Researcher: The target is an Archease domain-containing protein from the Parcubacteria group: MFTLHPAVYNELMEQRFEIIGGDTGTRMRVWGNSVKDLFLNALSGVAAFLKPEILEAEKKEKPIRQKIEVKAVDLNSLLIEFLSESLTQSDIHGALFHAVSFKDFGDNFLKGTLSGFKAGEFANDIKAISDSEVDIKKNPATGMYETILVFDV

The starting minibinder is: MREEVDRILDEFGIENPEVRETAYELAEKVGVEEVYEIAAEPPRNPQTATPERARALLRYAKEQ

The predicted pose of the binder on its target:
């Protein structure tokens, strides 16, 4: 058992998604300090669902970057389109994308670069990202933006 | 052959060149009719129909 320095401990506890539901019907709560941060954390959460041991797998695999550009009618739809396009890019490249750097970001449009690595086998699968529970709101108790996402597996 | 696959892909809005190339190769293995059946499957979310169809083709092709 090891005691971490408080500053290091806080950085290690910065995961901002929570997978809810066990072997079936998977939902994810995701939150962030900003809408942009929420999108980053949602991508990270999708990747963690697909392949839980990302840090160890990434050390052994070839890095890959892929441009992404998405448009949608509103912010909730934009999140769904963003995640869905990220999954498509994963299938095209045989890769797991778990990080993103945005160059342009608004309520109806985003542009950026996905970062990930060439990946072999995933622990789980996602057929589609459902729009049934997406509703990005600021949580008055925490001051953070949050939503629920439903994975159709 | 290629022309028939093009009509299918255009019908479903699939423009990505890598997905299109995969569809041509798939049609050579399993036939144009099977490519259509995979692409025509009803989407689970209408908002993401095009990426769902593209992913279905990519995944089916990997199994062949």
């Amino acid at each position: 058992m090891f005691t971490l320095h408080p500053a290091v401990y806080n950085e290690l506890m910065e995961q901002r998604f929570e997978i809810i539901g066990g072997d079936t019907g998977t939902r994810m709560r995701v939150w962030g300090n900003s809408v942009k941060d929420l999108f980053l954390n949602a991508l990270s959460g999708v990747a963690a669902f697909l392949k839980p041991e990302i840090l160890e797998a990434e050390k052994k695999e070839k890095p890959i970057r892929q441009k992404i550009e998405v448009k949608a009618v509103d912010l909730n739809s934009l999140l769904i389109e963003f995640l869905s396009e990220s999954l498509t890019q994963s299938d095209i490249h045989g890769a797991l994308f778990h990080a993103v750097s945005f160059k342009d970001f608004g309520d109806n449009f985003l542009k950026g670069t996905l970062s990930g690595f060439k990946a072999g086998e995933f622990a789980n699968d996602i057929k589609a990202i459902s729009d049934s529970e997406v509703d990005i709101k600021k949580n008055p108790a925490t001051g953070m933006y949050e939503t629920i996402l439903v994975f159709d597996v | 052959m290629r022309e028939e696959v093009d009509r299918i892909l255009d019908e479903f809005g699939i423009e990505n060149p890598e997905v299109r190339e995969t569809a041509y190769e798939l049609a050579e293995k399993v036939g144009v009719e099977e490519v259509y059946e995979i692409a025509a499957e009803p989407p689970r979310n209408p908002q993401t129909a095009t990426p769902e169809r593209a992913r279905a083709l990519l995944r089916y092709a990997k199994e062949q």

Where do they meet?

Modeller: The binder's fourth helix and the loop before it lie against a target helix, from S77 to I92, and the neighbouring stretch from D125 to I129. The site mixes hydrophobic side chains, acids and exposed backbone. All structures and binding effects here are computed, not measured.

Researcher: The first round makes R44->H and N45->H in the binder's loop. What do they replace?

Modeller: R44 forms a salt bridge with target D152 beside K127 and A128, and N45 hydrogen-bonds to the target's I129 backbone. The pair is expected to hurt. No reliable pose emerges, but histidine, mostly neutral, probably substitutes poorly for arginine's charge or asparagine's compact amide.

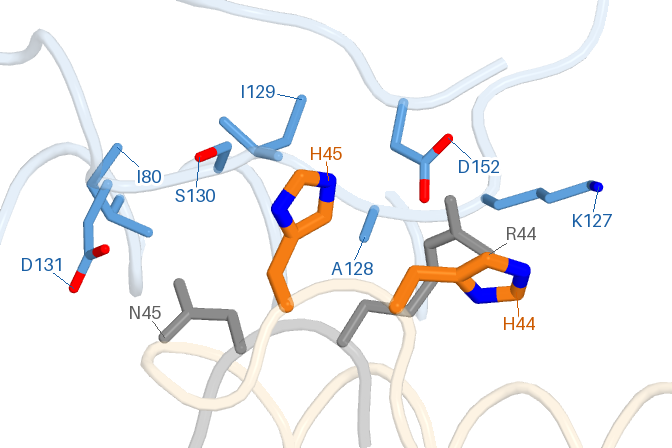
R44->H and N45->H near target K127, I129 and D152, with old side chains gray, new ones orange and target residues blue. Only one of the repeated predictions is pictured each time, with dashes for its possible hydrogen bonds; only those that persist from model to model count as bonds in the text.

Researcher: What about Q47->M with R59->L?

Modeller: Q47 touches target I80 and hydrogen-bonds to the S77 backbone, while R59 pairs with target D91 and D125. The variant underperforms badly in silico, and its placement is uncertain. Hydrophobic side chains cannot supply those polar bonds, which may explain it.

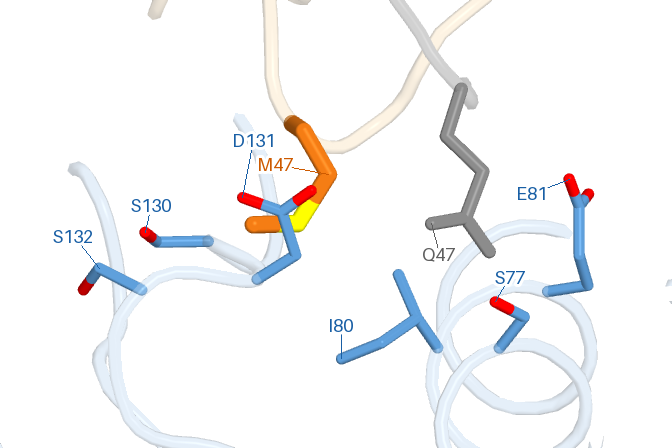
Q47->M, overlaid on the parent pose, near target S77, I80 and E81.

Researcher: And R55->P with R59->M?

Modeller: R55 lies against target L87 and T88, pairs with D91 and hydrogen-bonds to the I126 and K127 backbone. Replacing it along with R59 is expected to hurt greatly. The pose is unresolved; plausibly the target's acids lose their partners and proline disrupts the binder's helix.

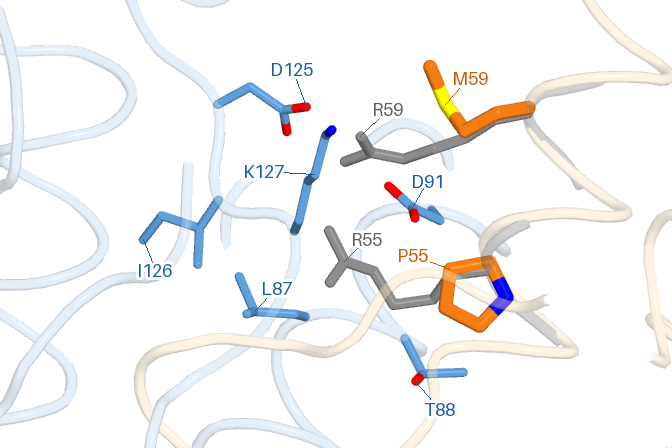
R55->P and R59->M, overlaid on the parent pose, near target D91, D125 and I126.

Researcher: How does P51->D with R59->Y fare?

Modeller: P51 rests against target S84, and R59 serves the acids. This variant falls far below the parent sequence in silico, with no dependable pose. Adding a negative charge and removing a positive one probably suits this acidic surface poorly.

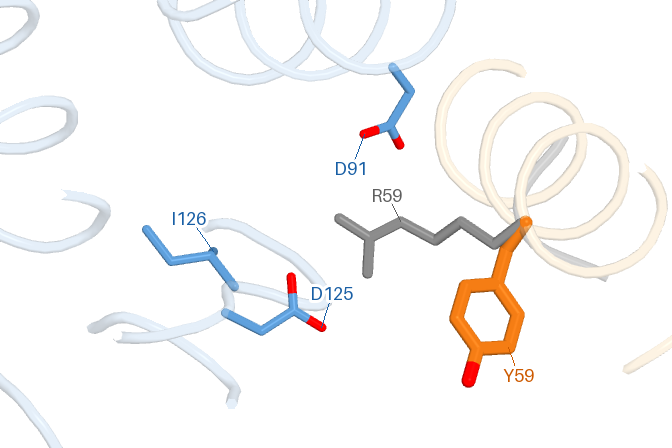
R59->Y, overlaid on the parent pose, near target D91 and D125.

Researcher: Next are V19->I and R55->G.

Modeller: V19, in the binder's second helix, touches target I92; R55 links the target's helix to its exposed backbone. The mutations are expected to hurt severely. With no clear pose, I can only suspect glycine, which removes the whole side chain and favors helices less.

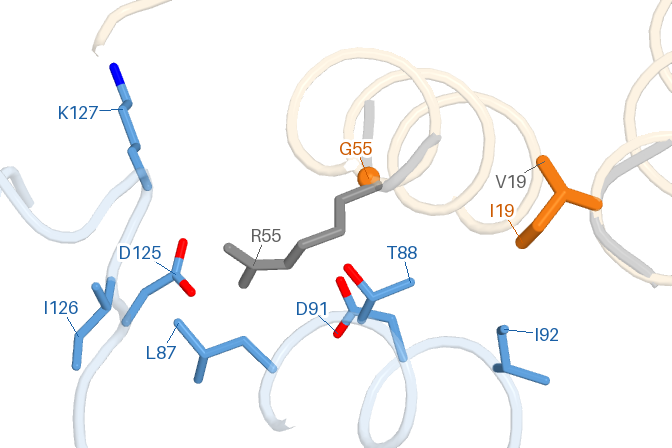
R55->G and V19->I, overlaid on the parent pose, near target D91, I92 and I126.

Researcher: What happens with Q47->H and R55->K?

Modeller: Q47 contacts target S77 and I80, and R55 holds D91 and the nearby backbone. The pair underperforms by a wide margin in silico and cannot be placed with confidence. Lysine keeps the charge but lacks arginine's broad hydrogen-bonding head, so charge alone may be insufficient, though H47 could also be responsible.

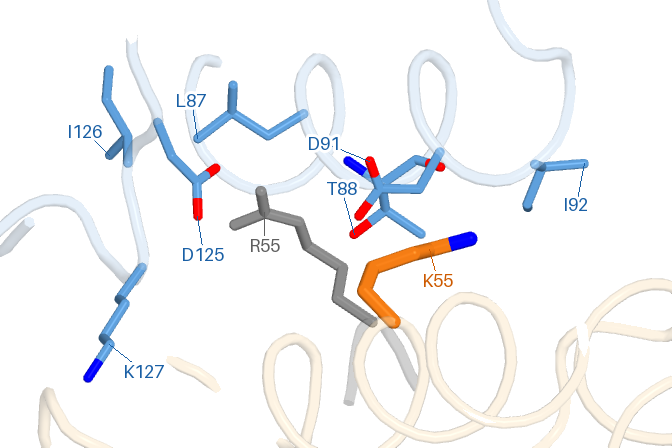
R55->K, overlaid on the parent pose, near target D91, I126 and K127.

Researcher: And V19->L with Q47->Y?

Modeller: The old residues touch target I92 and the S77 and I80 patch, respectively. Here the mutations are expected to hurt considerably. Tyrosine's rigid ring may fit the patch poorly, but without a trustworthy pose the contacts offer no explanation.

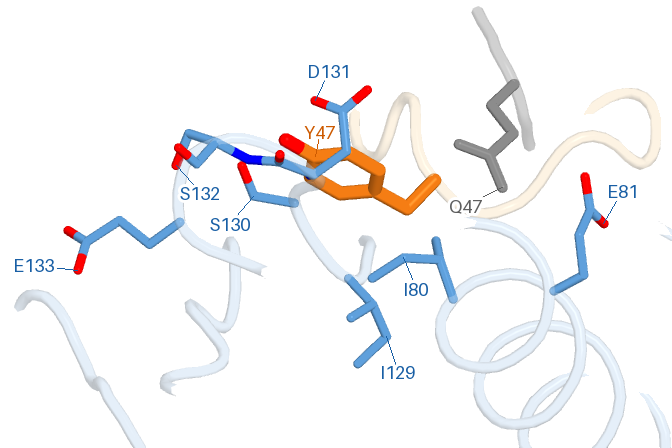
Q47->Y, overlaid on the parent pose, near target I80, E81 and D131.

Researcher: What about L58->V and K62->R, in the fourth helix?

Modeller: L58 lies against target D91 and I92, and K62 only grazes D91. This variant outperforms in silico and becomes the parent sequence. V58 keeps leucine's contacts, and R62 hydrogen-bonds to the D91 backbone. Binder R55 also gains a salt bridge with target D125, R59 settles against D91, and binder E18 bonds to target H93. The pair may seat the helix more snugly, though neither mutation is isolated.

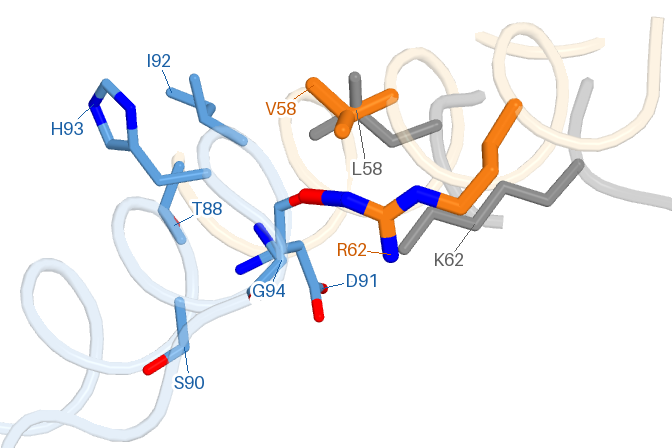
L58->V and K62->R near target T88, D91 and I92.

Researcher: From that parent, how do E18->I and E52->K do?

Modeller: E18 touches target I92 and bonds to H93, while E52 brushes target K127 and A128. The pair is expected to hurt substantially. The pose is uncertain, but isoleucine cannot make the H93 bond, and K52 might repel K127.

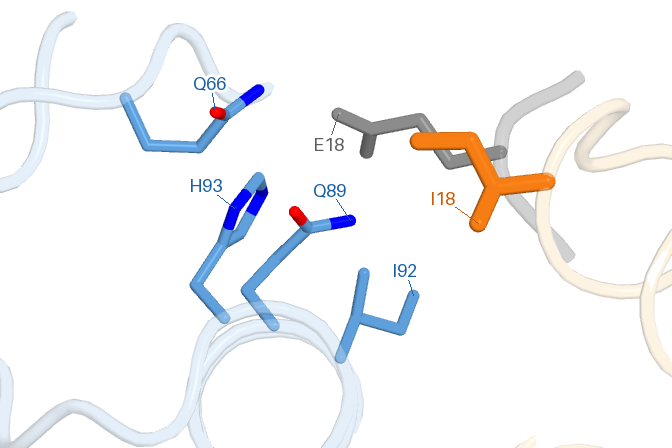
E18->I near target I92 and H93.

Researcher: Then come Q47->R and P51->K.

Modeller: In this parent, Q47 only skims target E81 and D131, and P51 rests on S84. The variant strongly outperforms in silico, so both mutations carry forward. R47 hydrogen-bonds to target S77, lies along I80 and E81, and forms a salt bridge with D131. K51 pairs with E81 and touches S84 and E85. Long, positive side chains apparently complement this acidic patch, outweighing the loss of binder E18's bond to H93.

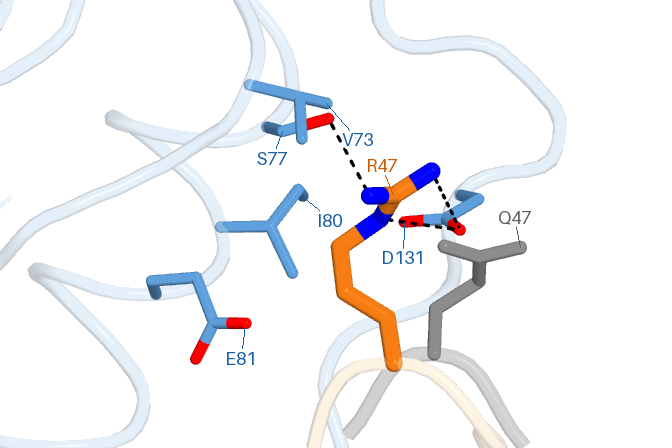
Q47->R near target S77, I80, E81 and D131.

Researcher: What about E18->L with Y60->F?

Modeller: E18 now just touches target I92, and Y60 has no lasting target contact. The variant performs about level in silico, so the parent sequence stays. L18 still touches I92 and F60 stays out of steady contact, suggesting that E18's charge is dispensable here.

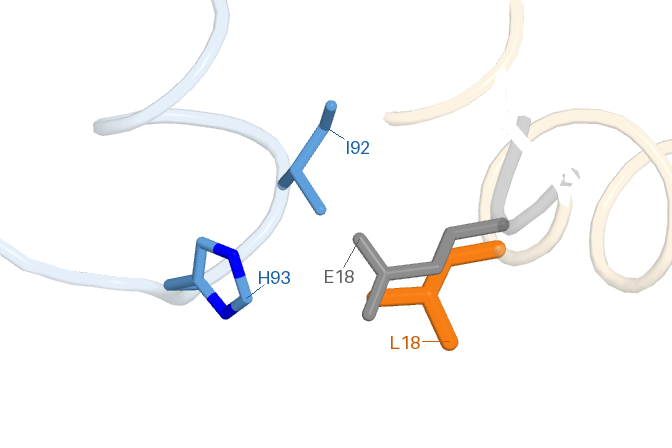
E18->L near target I92 and H93.

Researcher: And V19->L with R59->E?

Modeller: V19 meets target I92, and R59 pairs with D91 and D125. These are expected to hurt sharply. L19 keeps its contact, but E59 puts a negative charge beside those acids, and binder R55 loses its bond to the target's K127 backbone. Repulsion is the likeliest cause.

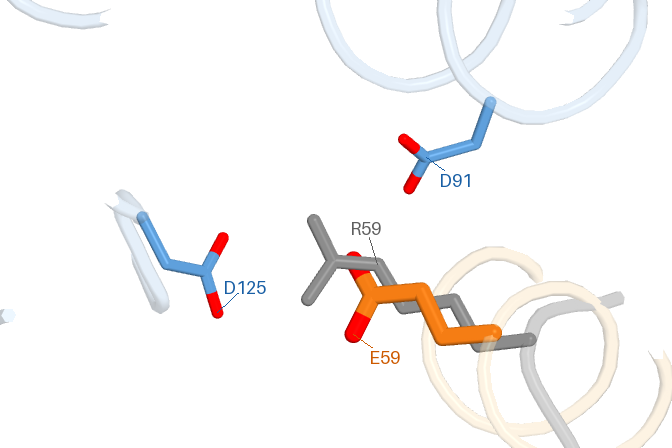
R59->E near target D91 and D125.

Researcher: How about V19->S and E52->R?

Modeller: V19 sits against target I92, and E52 against A128. In silico, the pair underperforms heavily and yields no convincing pose. Serine offers less hydrophobic surface, and R52, like K52 earlier, could repel target K127; either might contribute.

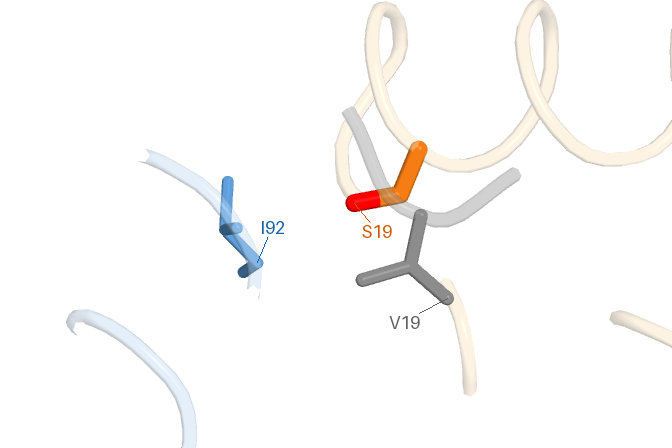
V19->S, overlaid on the parent pose, near target I92.

Researcher: Next is E18->L with N45->V.

Modeller: E18 touches target I92; N45 hydrogen-bonds to the I129 backbone and, in this parent, D131. The combination is expected to hurt a great deal. V45 touches target A128 and S130 but cannot make those bonds, and binder R44 and R47 slip from A128 and E81, respectively. Since L18 is tolerated alongside F60, losing the asparagine probably explains this.

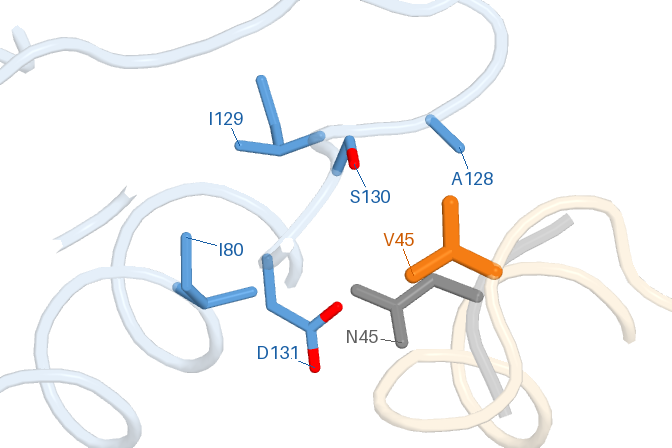
N45->V near target A128, I129, S130 and D131.

Researcher: And E18->D with R62->F?

Modeller: E18 contacts target I92, while R62 bonds to the D91 and I92 backbone. This variant underperforms markedly in silico. D18 keeps its contact, but F62 scarcely reaches either residue, and binder R47 loses some contact with target D131. The backbone carbonyls near the target helix's end probably need a hydrogen-bond donor, which phenylalanine's ring lacks.

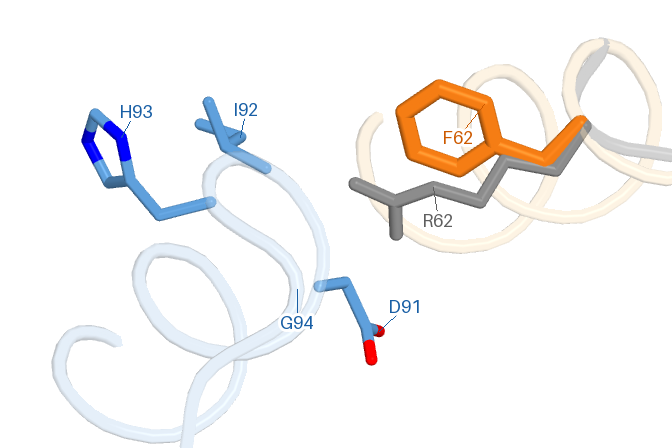
R62->F near target D91, I92 and H93.

Researcher: What do K51->N and E63->A do?

Modeller: K51 pairs with target E81 and touches S84 and E85; E63 has no steady contact. Together they are expected to help, and they enter the parent sequence. N51 hydrogen-bonds to target S84, E85 and T88, although binder R47 lies less closely against D131. A short amide may fit this helix face better than lysine. A63 makes no steady contact, but could help by favoring the helix or removing negative charge.

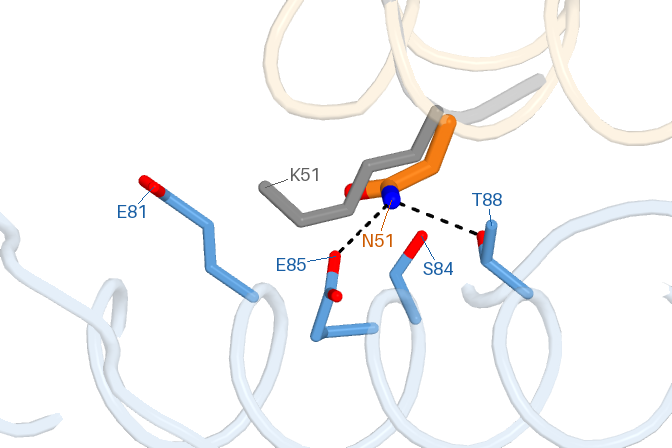
K51->N near target E81, S84, E85 and T88.

Researcher: What about T48->M with R59->H?

Modeller: T48, in the loop, touches target S84, and R59 pairs with D91 and D125. The variant greatly underperforms in silico. H59 hydrogen-bonds to D91 but forms no salt bridges. M48 shifts to target I80 and E81, while binder R47 loses packing against S77 and E81, and N51 loses its S84 bond. Lost charge and crowding by methionine may both contribute.

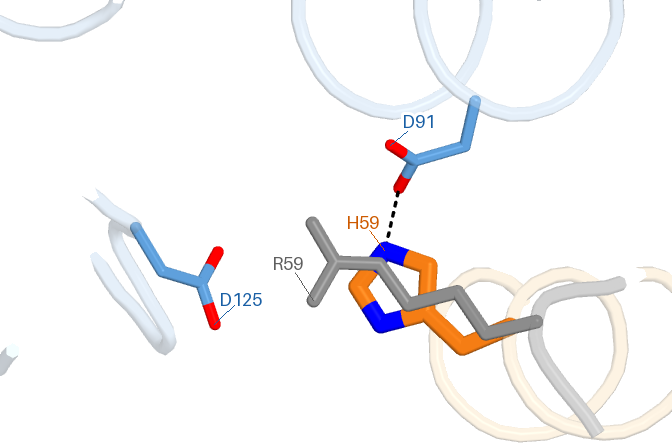
R59->H near target D91 and D125.

Researcher: Which design comes out best overall?

Modeller: The one carrying Q47->R, P51->N, L58->V, K62->R and E63->A. It far outperforms the start in silico, with a confidently predicted interface: MREEVDRILDEFGIENPEVRETAYELAEKVGVEEVYEIAAEPPRNPRTATNERARALVRYARAQ

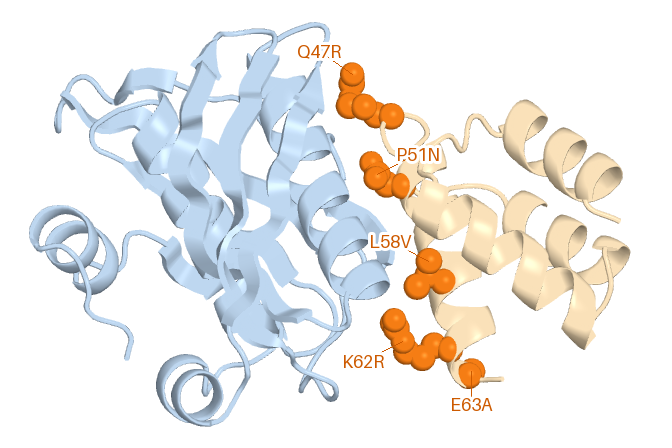
The final complex, with the target pale blue, the binder pale orange and side chains that differ from the start as orange spheres.

Researcher: So what does this target want from a binder?

Modeller: The predictions favor arginines that meet its acids and exposed backbone: binder R55 and R59 at target D91 and D125, R62 at the D91 and I92 backbone, R47 at S77 and D131, and R44 at D152. They favor compact hydrogen-bonding residues at binder 45 and 51, facing the target's I129 backbone and S84, E85 and T88. Modest side chains, binder V19 and V58 against target I92 and T48 against S84, complete the fit, while position 18 tolerates leucine.

They disfavor replacing binder R55 or R59, notably with an acid at 59, and trading the polar bonds at 45, 47 or 62 for hydrophobic groups. Extra positive charge also looks unfavorable at binder 52, near target K127. Because the mutations come in pairs, each single-position preference remains an inference.